# Substitutions in a nanobody against an MmcQ-like protein

The target is an MmcQ-like protein from Chitinophaga.

Target sequence: MFELIKEYCLSLPAVAVKEKRNGGLYFSVYDRLFCILYQDAPQQVAFKCTPEVFHFLISRPAIVPAPQLARYHWVQLERSDVFPFSDLAMQIHAAYDMERKAGEPQVNVIPVPRSAPAIYFPTR

Starting nanobody, numbered sequentially: QVQLVESGGGLVQAGGSLRLSCAASGFTRDIDFAYWYRQAPGKEREWVAAIYSAGNTKEYADSVKGRFTISRDNAKNTVYLQMNSLKPEDTAVYYCYVFNGRKYWGQGTQVTVSA

The two are predicted to dock like this:
């Protein structure tokens, strides 16, 4: 189960992953986090939700508000097998799509003033 | 050890007000997050309000927005729900839900709003 979810996250377009000292794999798209996989036992999964889904899920067994991320509507699964793989993948995909759409780069066509070399750079 | 006790429920006429309290005891540290849920007879438990550790971030279900106010007293480890302009459809058992590394549910308090 956990390895299947890891492989799924890695397959997502434009995804970046960073492993942190706590053993967690932090998945982002356009520098926006959407999923965290905690590799150390017990293996746990955290992901971003809509507000409605967040408040529903945290009322269910083995699903809690993600520590430090709950105000951003992240849930944490206390076990990796709380959902069937297809359901968990669907939740993670929804988180990915939400952050991808919010973080998609915009092309800035307005030139910057000539106080430096005439090089256009994107905002963000 | 760790206990959550809701109080303040009762029978009230439509248009009236109640204040629910959720007193937390046996915790070794401050409450991180608190939520109110309610369950009407024959229905699924539904979320009502949330307050986060910042204290300034509060959320409400659309059905109660503008009528209910969640608050907390960190010195007393107590969470409140001020319910104004009560309607018969607010009739339910109200549950406190607290998170501080683990989640805890209270036993619930009955709120009955008569027409």
């Amino acid at each position: 189960m956990f390895e299947l979810i890891k492989e799924y996250c890695l397959s997502l377009p434009a995804v970046a992953v960073k492993e942190k000292r706590n053993g967690g794999l932090y998945f982002s798209v356009y520098d926006r986090l959407f999923c965290i996989l905690y590799q150390d036992a017990p293996q746990q999964v955290a992901f971003k939700c809509t507000p409605e889904v967040f408040h529903f899920l945290i009322s269910r067994p083995a699903i809690v508000p993600a520590p430090q991320l709950a105000r951003y509507h992240w849930v944490q699964l206390e076990r990796s097998d709380v959902f069937p793989f297809s359901d968990l993948a669907m939740q993670i995909h929804a988180a990915y799509d939400m952050e991808r759409k919010a973080g998609e780069p915009q092309v800035n066509v307005i030139p910057v003033p000539r106080s430096a070399p005439a090089i256009y750079f994107p905002t963000r | 050890q760790v206990q959550l006790v809701e109080s303040g429920g009762g029978l009230v006429q439509a248009g009236g007000s109640l204040r629910l309290s959720c007193a937390a005891s046996g915790f070794t540290r401050d409450i991180d997050f608190a939520y109110w849920y309610r369950q009407a007879p024959g229905k699924e438990r539904e979320w009502v309000a949330a307050i986060y550790s910042a204290g300034n971030t509060k959320e409400y279900a659309d059905s109660v927005k503008g009528r209910f106010t969640i608050s907390r007293d960190n010195a007393k480890n107590t969470v409140y729900l001020q319910m104004n302009s009560l309607k018969p459809e607010d009739t339910a058992v109200y549950y406190c839900y607290v998170f501080n590394g683990r989640k805890y549910w209270g036993q619930g308090t009955q709120v009955t709003v008569s027409a």

All structures and binding changes here are computed, not measured in a laboratory.

## Candidate 1: S53G + T57E

Neither S53 nor T57, both in the binder's CDR2, contacts the target steadily. The pair is predicted to be helpful and becomes the current lead. E57 rests against target R71, whose positive charge plausibly suits it, though G53 could contribute without touching the target.

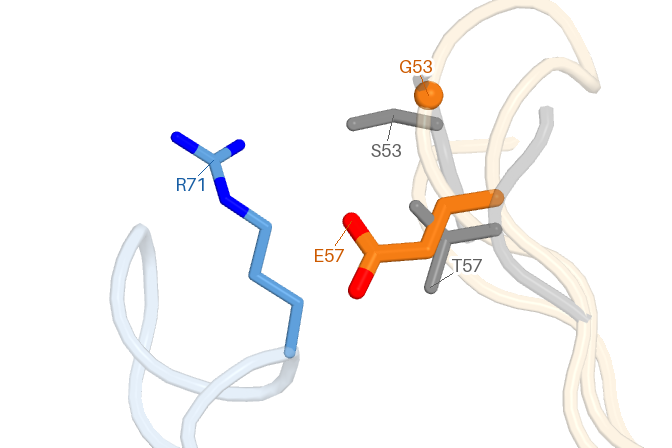
S53G + T57E near target R71, with old side chains gray, new ones orange and target residues blue. Each close-up shows one of several predicted models, with close polar atoms joined by dashes; the text goes by what most predictions agree on, which may be fewer bonds.

## Candidate 2: E59S

In CDR2, E59 lies against target H73 and hydrogen-bonds to it. The calculation disfavors serine. S59 only grazes target H55, and binder F33 loses target P65. Serine is probably too short to replace glutamate.

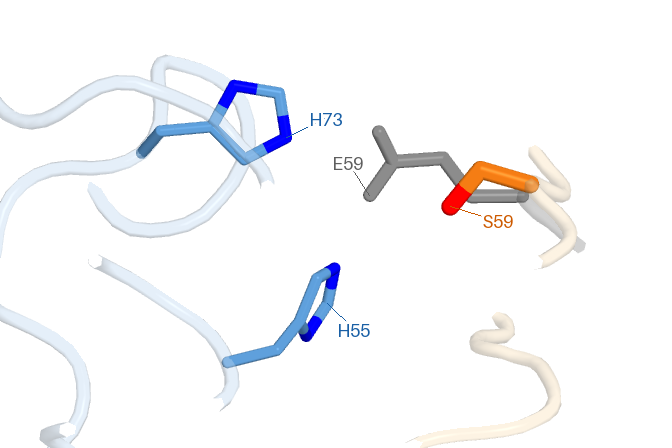
E59S with target H55 and H73.

## Candidate 3: Y35F + Y52L

Y35 in CDR1 covers target F54, H55, I58 and P65, while Y52 in CDR2 meets target A70 and R71. This candidate is predicted to be very harmful. F35 loses target F54, L52 trades A70 for F54, and binder F33 and E57 lose contacts too. Either the missing hydroxyl at 35 or the missing ring at 52 could be responsible.

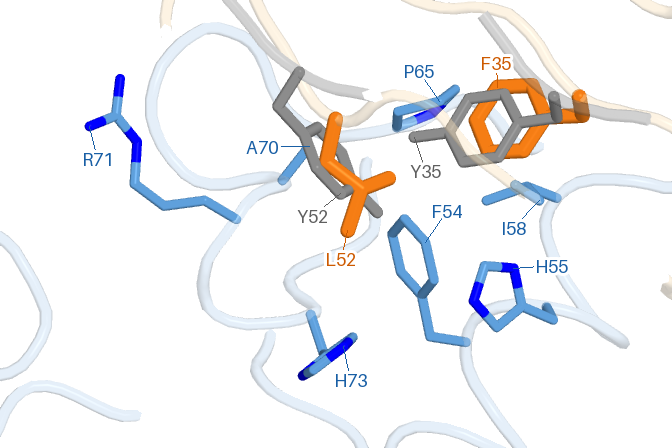
Y35F + Y52L with target F54, H55, I58, P65, A70 and R71.

## Candidate 4: Y97D + F99L

In CDR3, Y97 touches target I58 and hydrogen-bonds to its backbone, and F99 lies against target V64 and P65. The calculation strongly disfavors the pair. No reliable binding arrangement emerges, perhaps because a charge and a smaller side chain fit this nonpolar patch poorly.

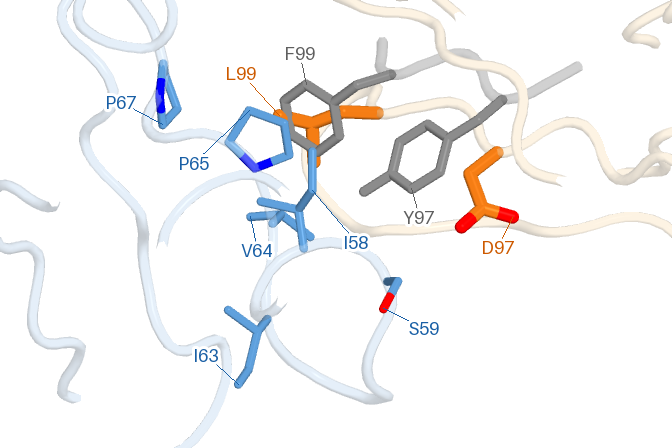
Y97D + F99L with target I58, V64 and P65.

## Candidate 5: F33L + E59K

F33 in CDR1 contacts target P65 and A70, and binder E59 bonds to target H73. Together the substitutions are predicted to be harmless, with no gain, so the current lead stays. L33 keeps the same partners, while K59 hydrogen-bonds to target H73 and the R71 backbone. Reach may matter more than charge at 59.

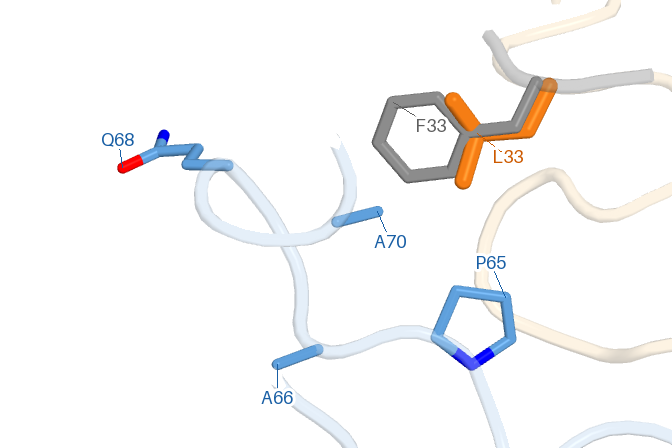
F33L with target P65, A66, Q68 and A70.

## Candidate 6: Y97I + G101A

Binder Y97 engages target I58, whereas G101, also in CDR3, has no lasting contact. The pair is predicted to be very harmful, and its placement on the target is uncertain. Isoleucine cannot make tyrosine's hydrogen bond, but alanine might also strain the loop.

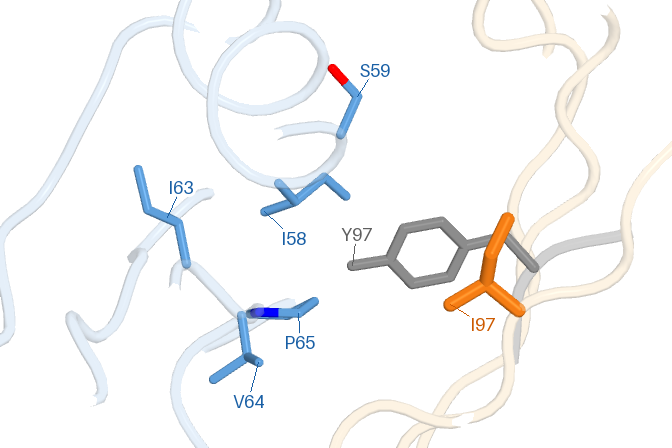
Y97I with target I58, V64 and P65.

## Candidate 7: E59N

Asparagine replaces the binder glutamate that bonds to target H73. It is strongly disfavored by the calculation. N59 holds no steady contact, suggesting that polarity is not enough in a shorter side chain. The contacts do not explain why it fares worse than serine.

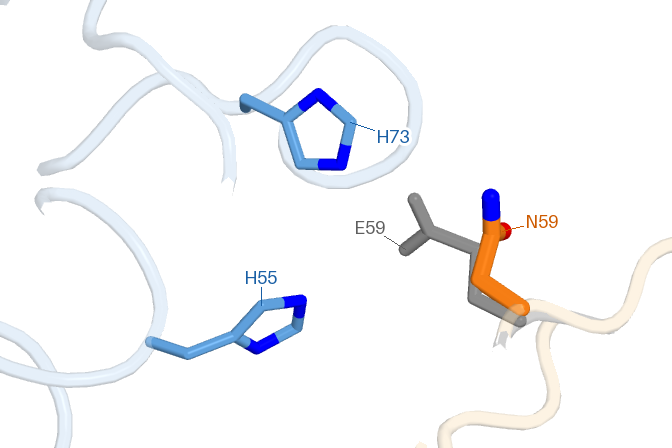
E59N with target H55 and H73.

## Candidate 8: Y35G + Y97G

Both binder tyrosines touch target I58, and Y35 also covers F54, H55 and P65. Removing them is predicted to be harmful. The glycines make no steady contact and the nanobody shifts: its F33 moves onto target F54, H55 and I58, while its Y37 and Y52 lose contacts. F33 may partly fill the gap, softening the loss.

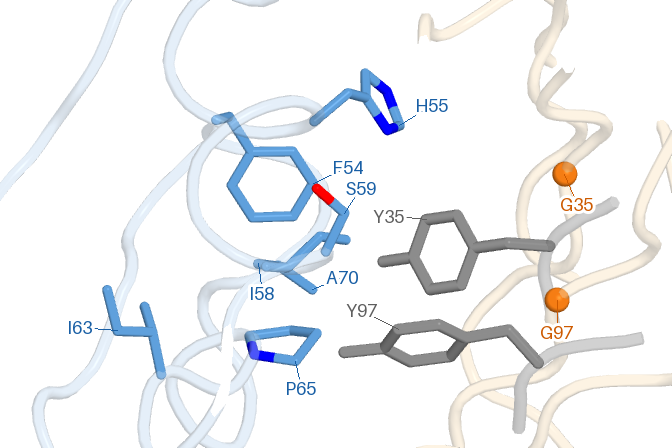
Y35G + Y97G with target F54, H55, I58 and P65.

## Candidate 9: E59Y + F99W

Binder E59 bonds to target H73, and binder F99 sits against target V64 and P65. The calculation strongly disfavors this combination and cannot place it dependably. Either larger side chain might crowd the interface.

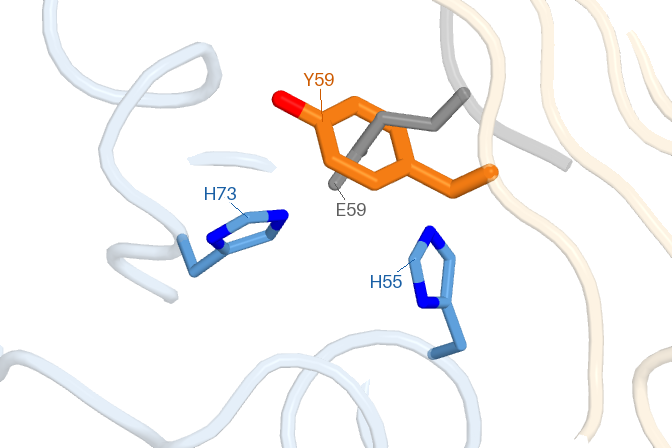
E59Y with target H55 and H73.

## Candidate 10: F99Q

Here only the binder ring against target V64 and P65 changes. Glutamine is predicted to be very harmful. Q99 touches the same residues, so the likely issue is the quality of contact: a flexible, polar amide covers nonpolar surface less well than phenylalanine.

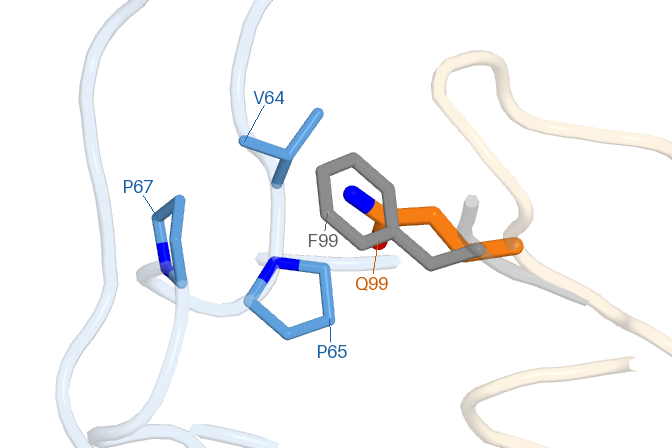
F99Q with target V64, P65 and P67.

## Candidate 11: D32E + F33H

In CDR1, D32 has no stable partner and F33 touches target P65 and A70. The calculation favors the pair, making it the current lead. H33 retains only A70, E32 has no steady contact, and binder E57 loses target R71. These contacts do not explain the gain.

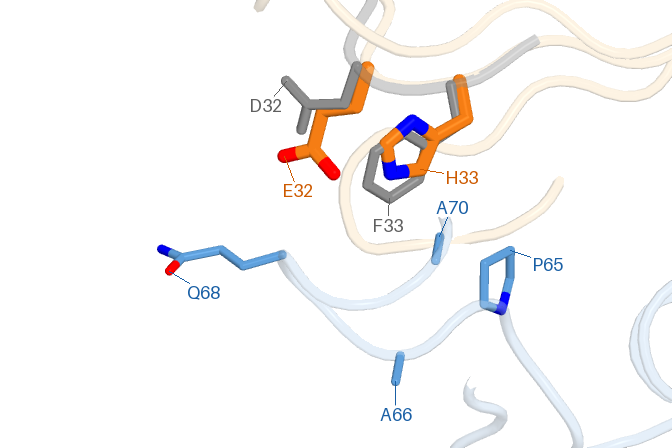
D32E + F33H with target P65, A66, Q68 and A70.

## Candidate 12: H33S

The binder's new H33 rests on target A70. Serine is predicted to be helpful and is carried forward into the current lead. S33 only brushes target P65 and A70, but other binder residues gain: E32 hydrogen-bonds to the target Q68 backbone, E57 regains R71, and Y97 reaches P65. A small side chain may let its neighbors settle closer.

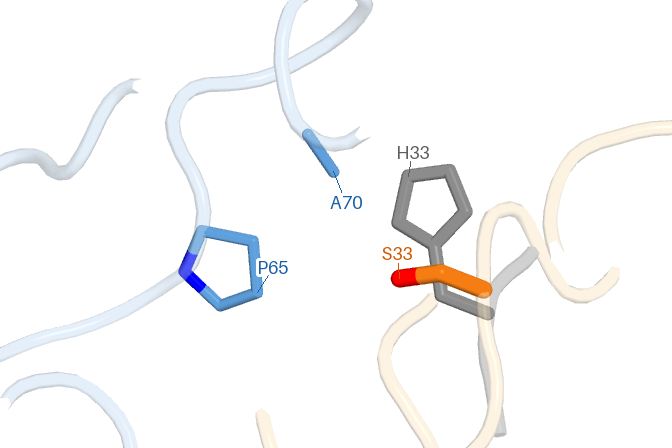
H33S with target P65 and A70.

## Candidate 13: E32Y + K103R

Binder E32 bonds to the target Q68 backbone. K103 in CDR3 hydrogen-bonds to the backbone of target I58, R60 and I63 and touches V64. This pair is disfavored by the calculation. R103 preserves the backbone bonds but loses V64, and Y32 has no steady partner. Either loss could matter.

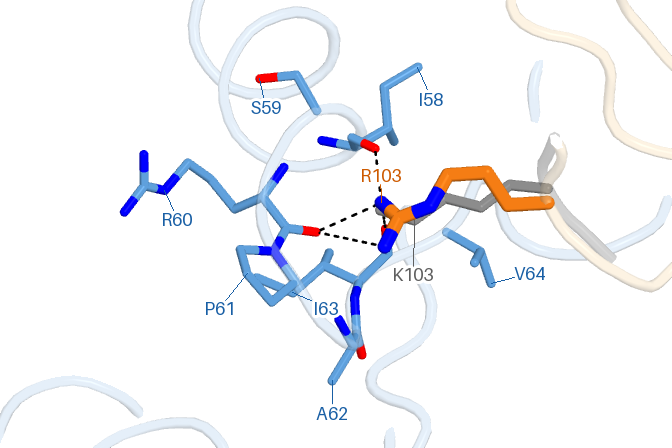
K103R with target I58, R60, I63 and V64.

## Candidate 14: Y52H + E59K

Binder Y52 lies against target A70 and R71, and binder E59 now bonds to both target H55 and H73. The combination is predicted to be very harmful, leaving no trustworthy binding arrangement. Lysine was tolerated in candidate 5, which casts suspicion on Y52H, although the surrounding sequence differs.

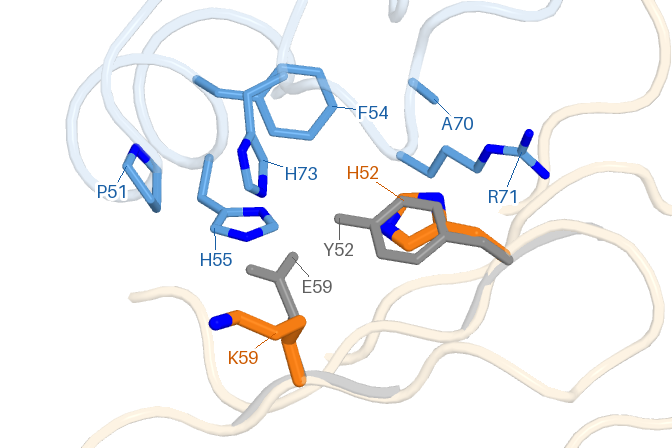
Y52H + E59K laid onto the earlier design's pose, with target H55, A70, R71 and H73.

## Candidate 15: E59N + Y97V

Binder E59 bonds to target H55 and H73, while binder Y97 bonds to the target I58 backbone and touches I58 and P65. The calculation disfavors replacing them. N59 manages a bond to H73 this time but misses H55, and V97 has no lasting contact. Both shorter side chains probably engage the target less fully.

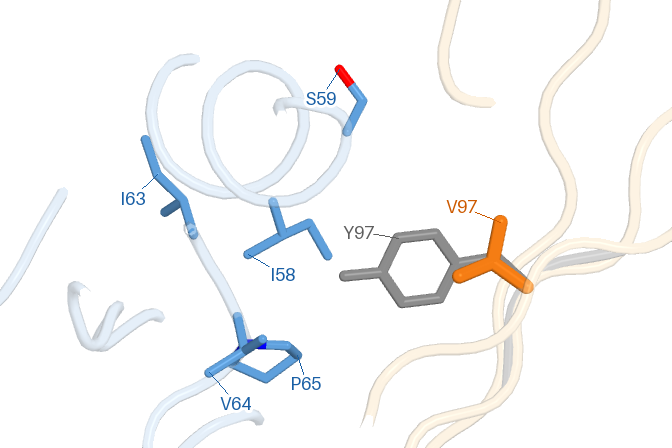
Y97V with target I58, V64 and P65.

## Candidate 16: E57T + N100G

Binder E57 forms a salt bridge with target R71, and N100 in CDR3 has no steady contact. The pair is predicted to be harmless but no better, and is not kept. Neither new residue holds a target contact, so the salt bridge seems dispensable, unless G100 offsets its loss.

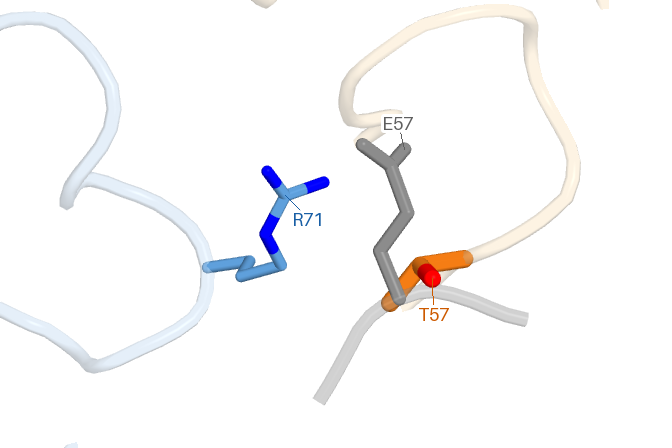
E57T with target R71.

## The best design

Candidate 12 is the best overall, carrying D32E + F33S + S53G + T57E. Its interface is modelled with confidence, and its predicted binding is far better than that of the starting nanobody.

Final sequence: QVQLVESGGGLVQAGGSLRLSCAASGFTRDIESAYWYRQAPGKEREWVAAIYGAGNEKEYADSVKGRFTISRDNAKNTVYLQMNSLKPEDTAVYYCYVFNGRKYWGQGTQVTVSA

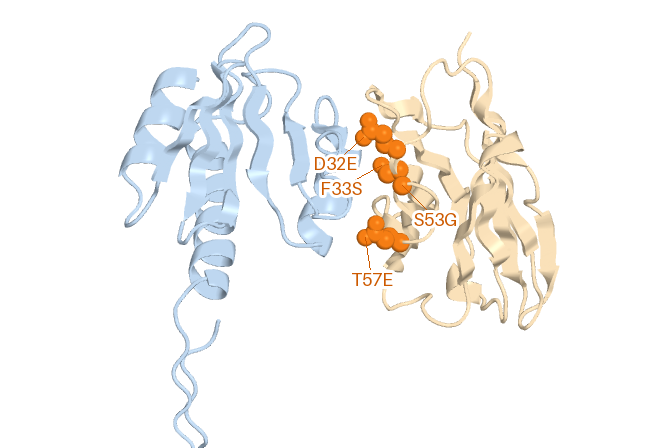
The final complex, with the target pale blue, the binder pale orange and side chains that differ from the start as orange spheres.

## What this target wants

The predictions favor aromatic side chains over the largely nonpolar patch of target F54, I58, V64 and P65: binder Y35, Y97 and F99. Binder Y52 extends this cover to target A70 and R71. The evidence is clearest for F99, since the tyrosines were changed only in pairs.

Around this core, the predictions favor long polar side chains: binder E59 for target H55 and H73, and binder K103 for the backbone of target I58, R60 and I63. Binder E32 and E57 add contacts of less certain value. Framework Y37, W47 and W105 meet target H55 or S59 but were never varied.

At binder position 33, the calculation prefers a small serine to a ring. It argues against short side chains at 59, glutamine at 99, and combinations that replace the interface tyrosines.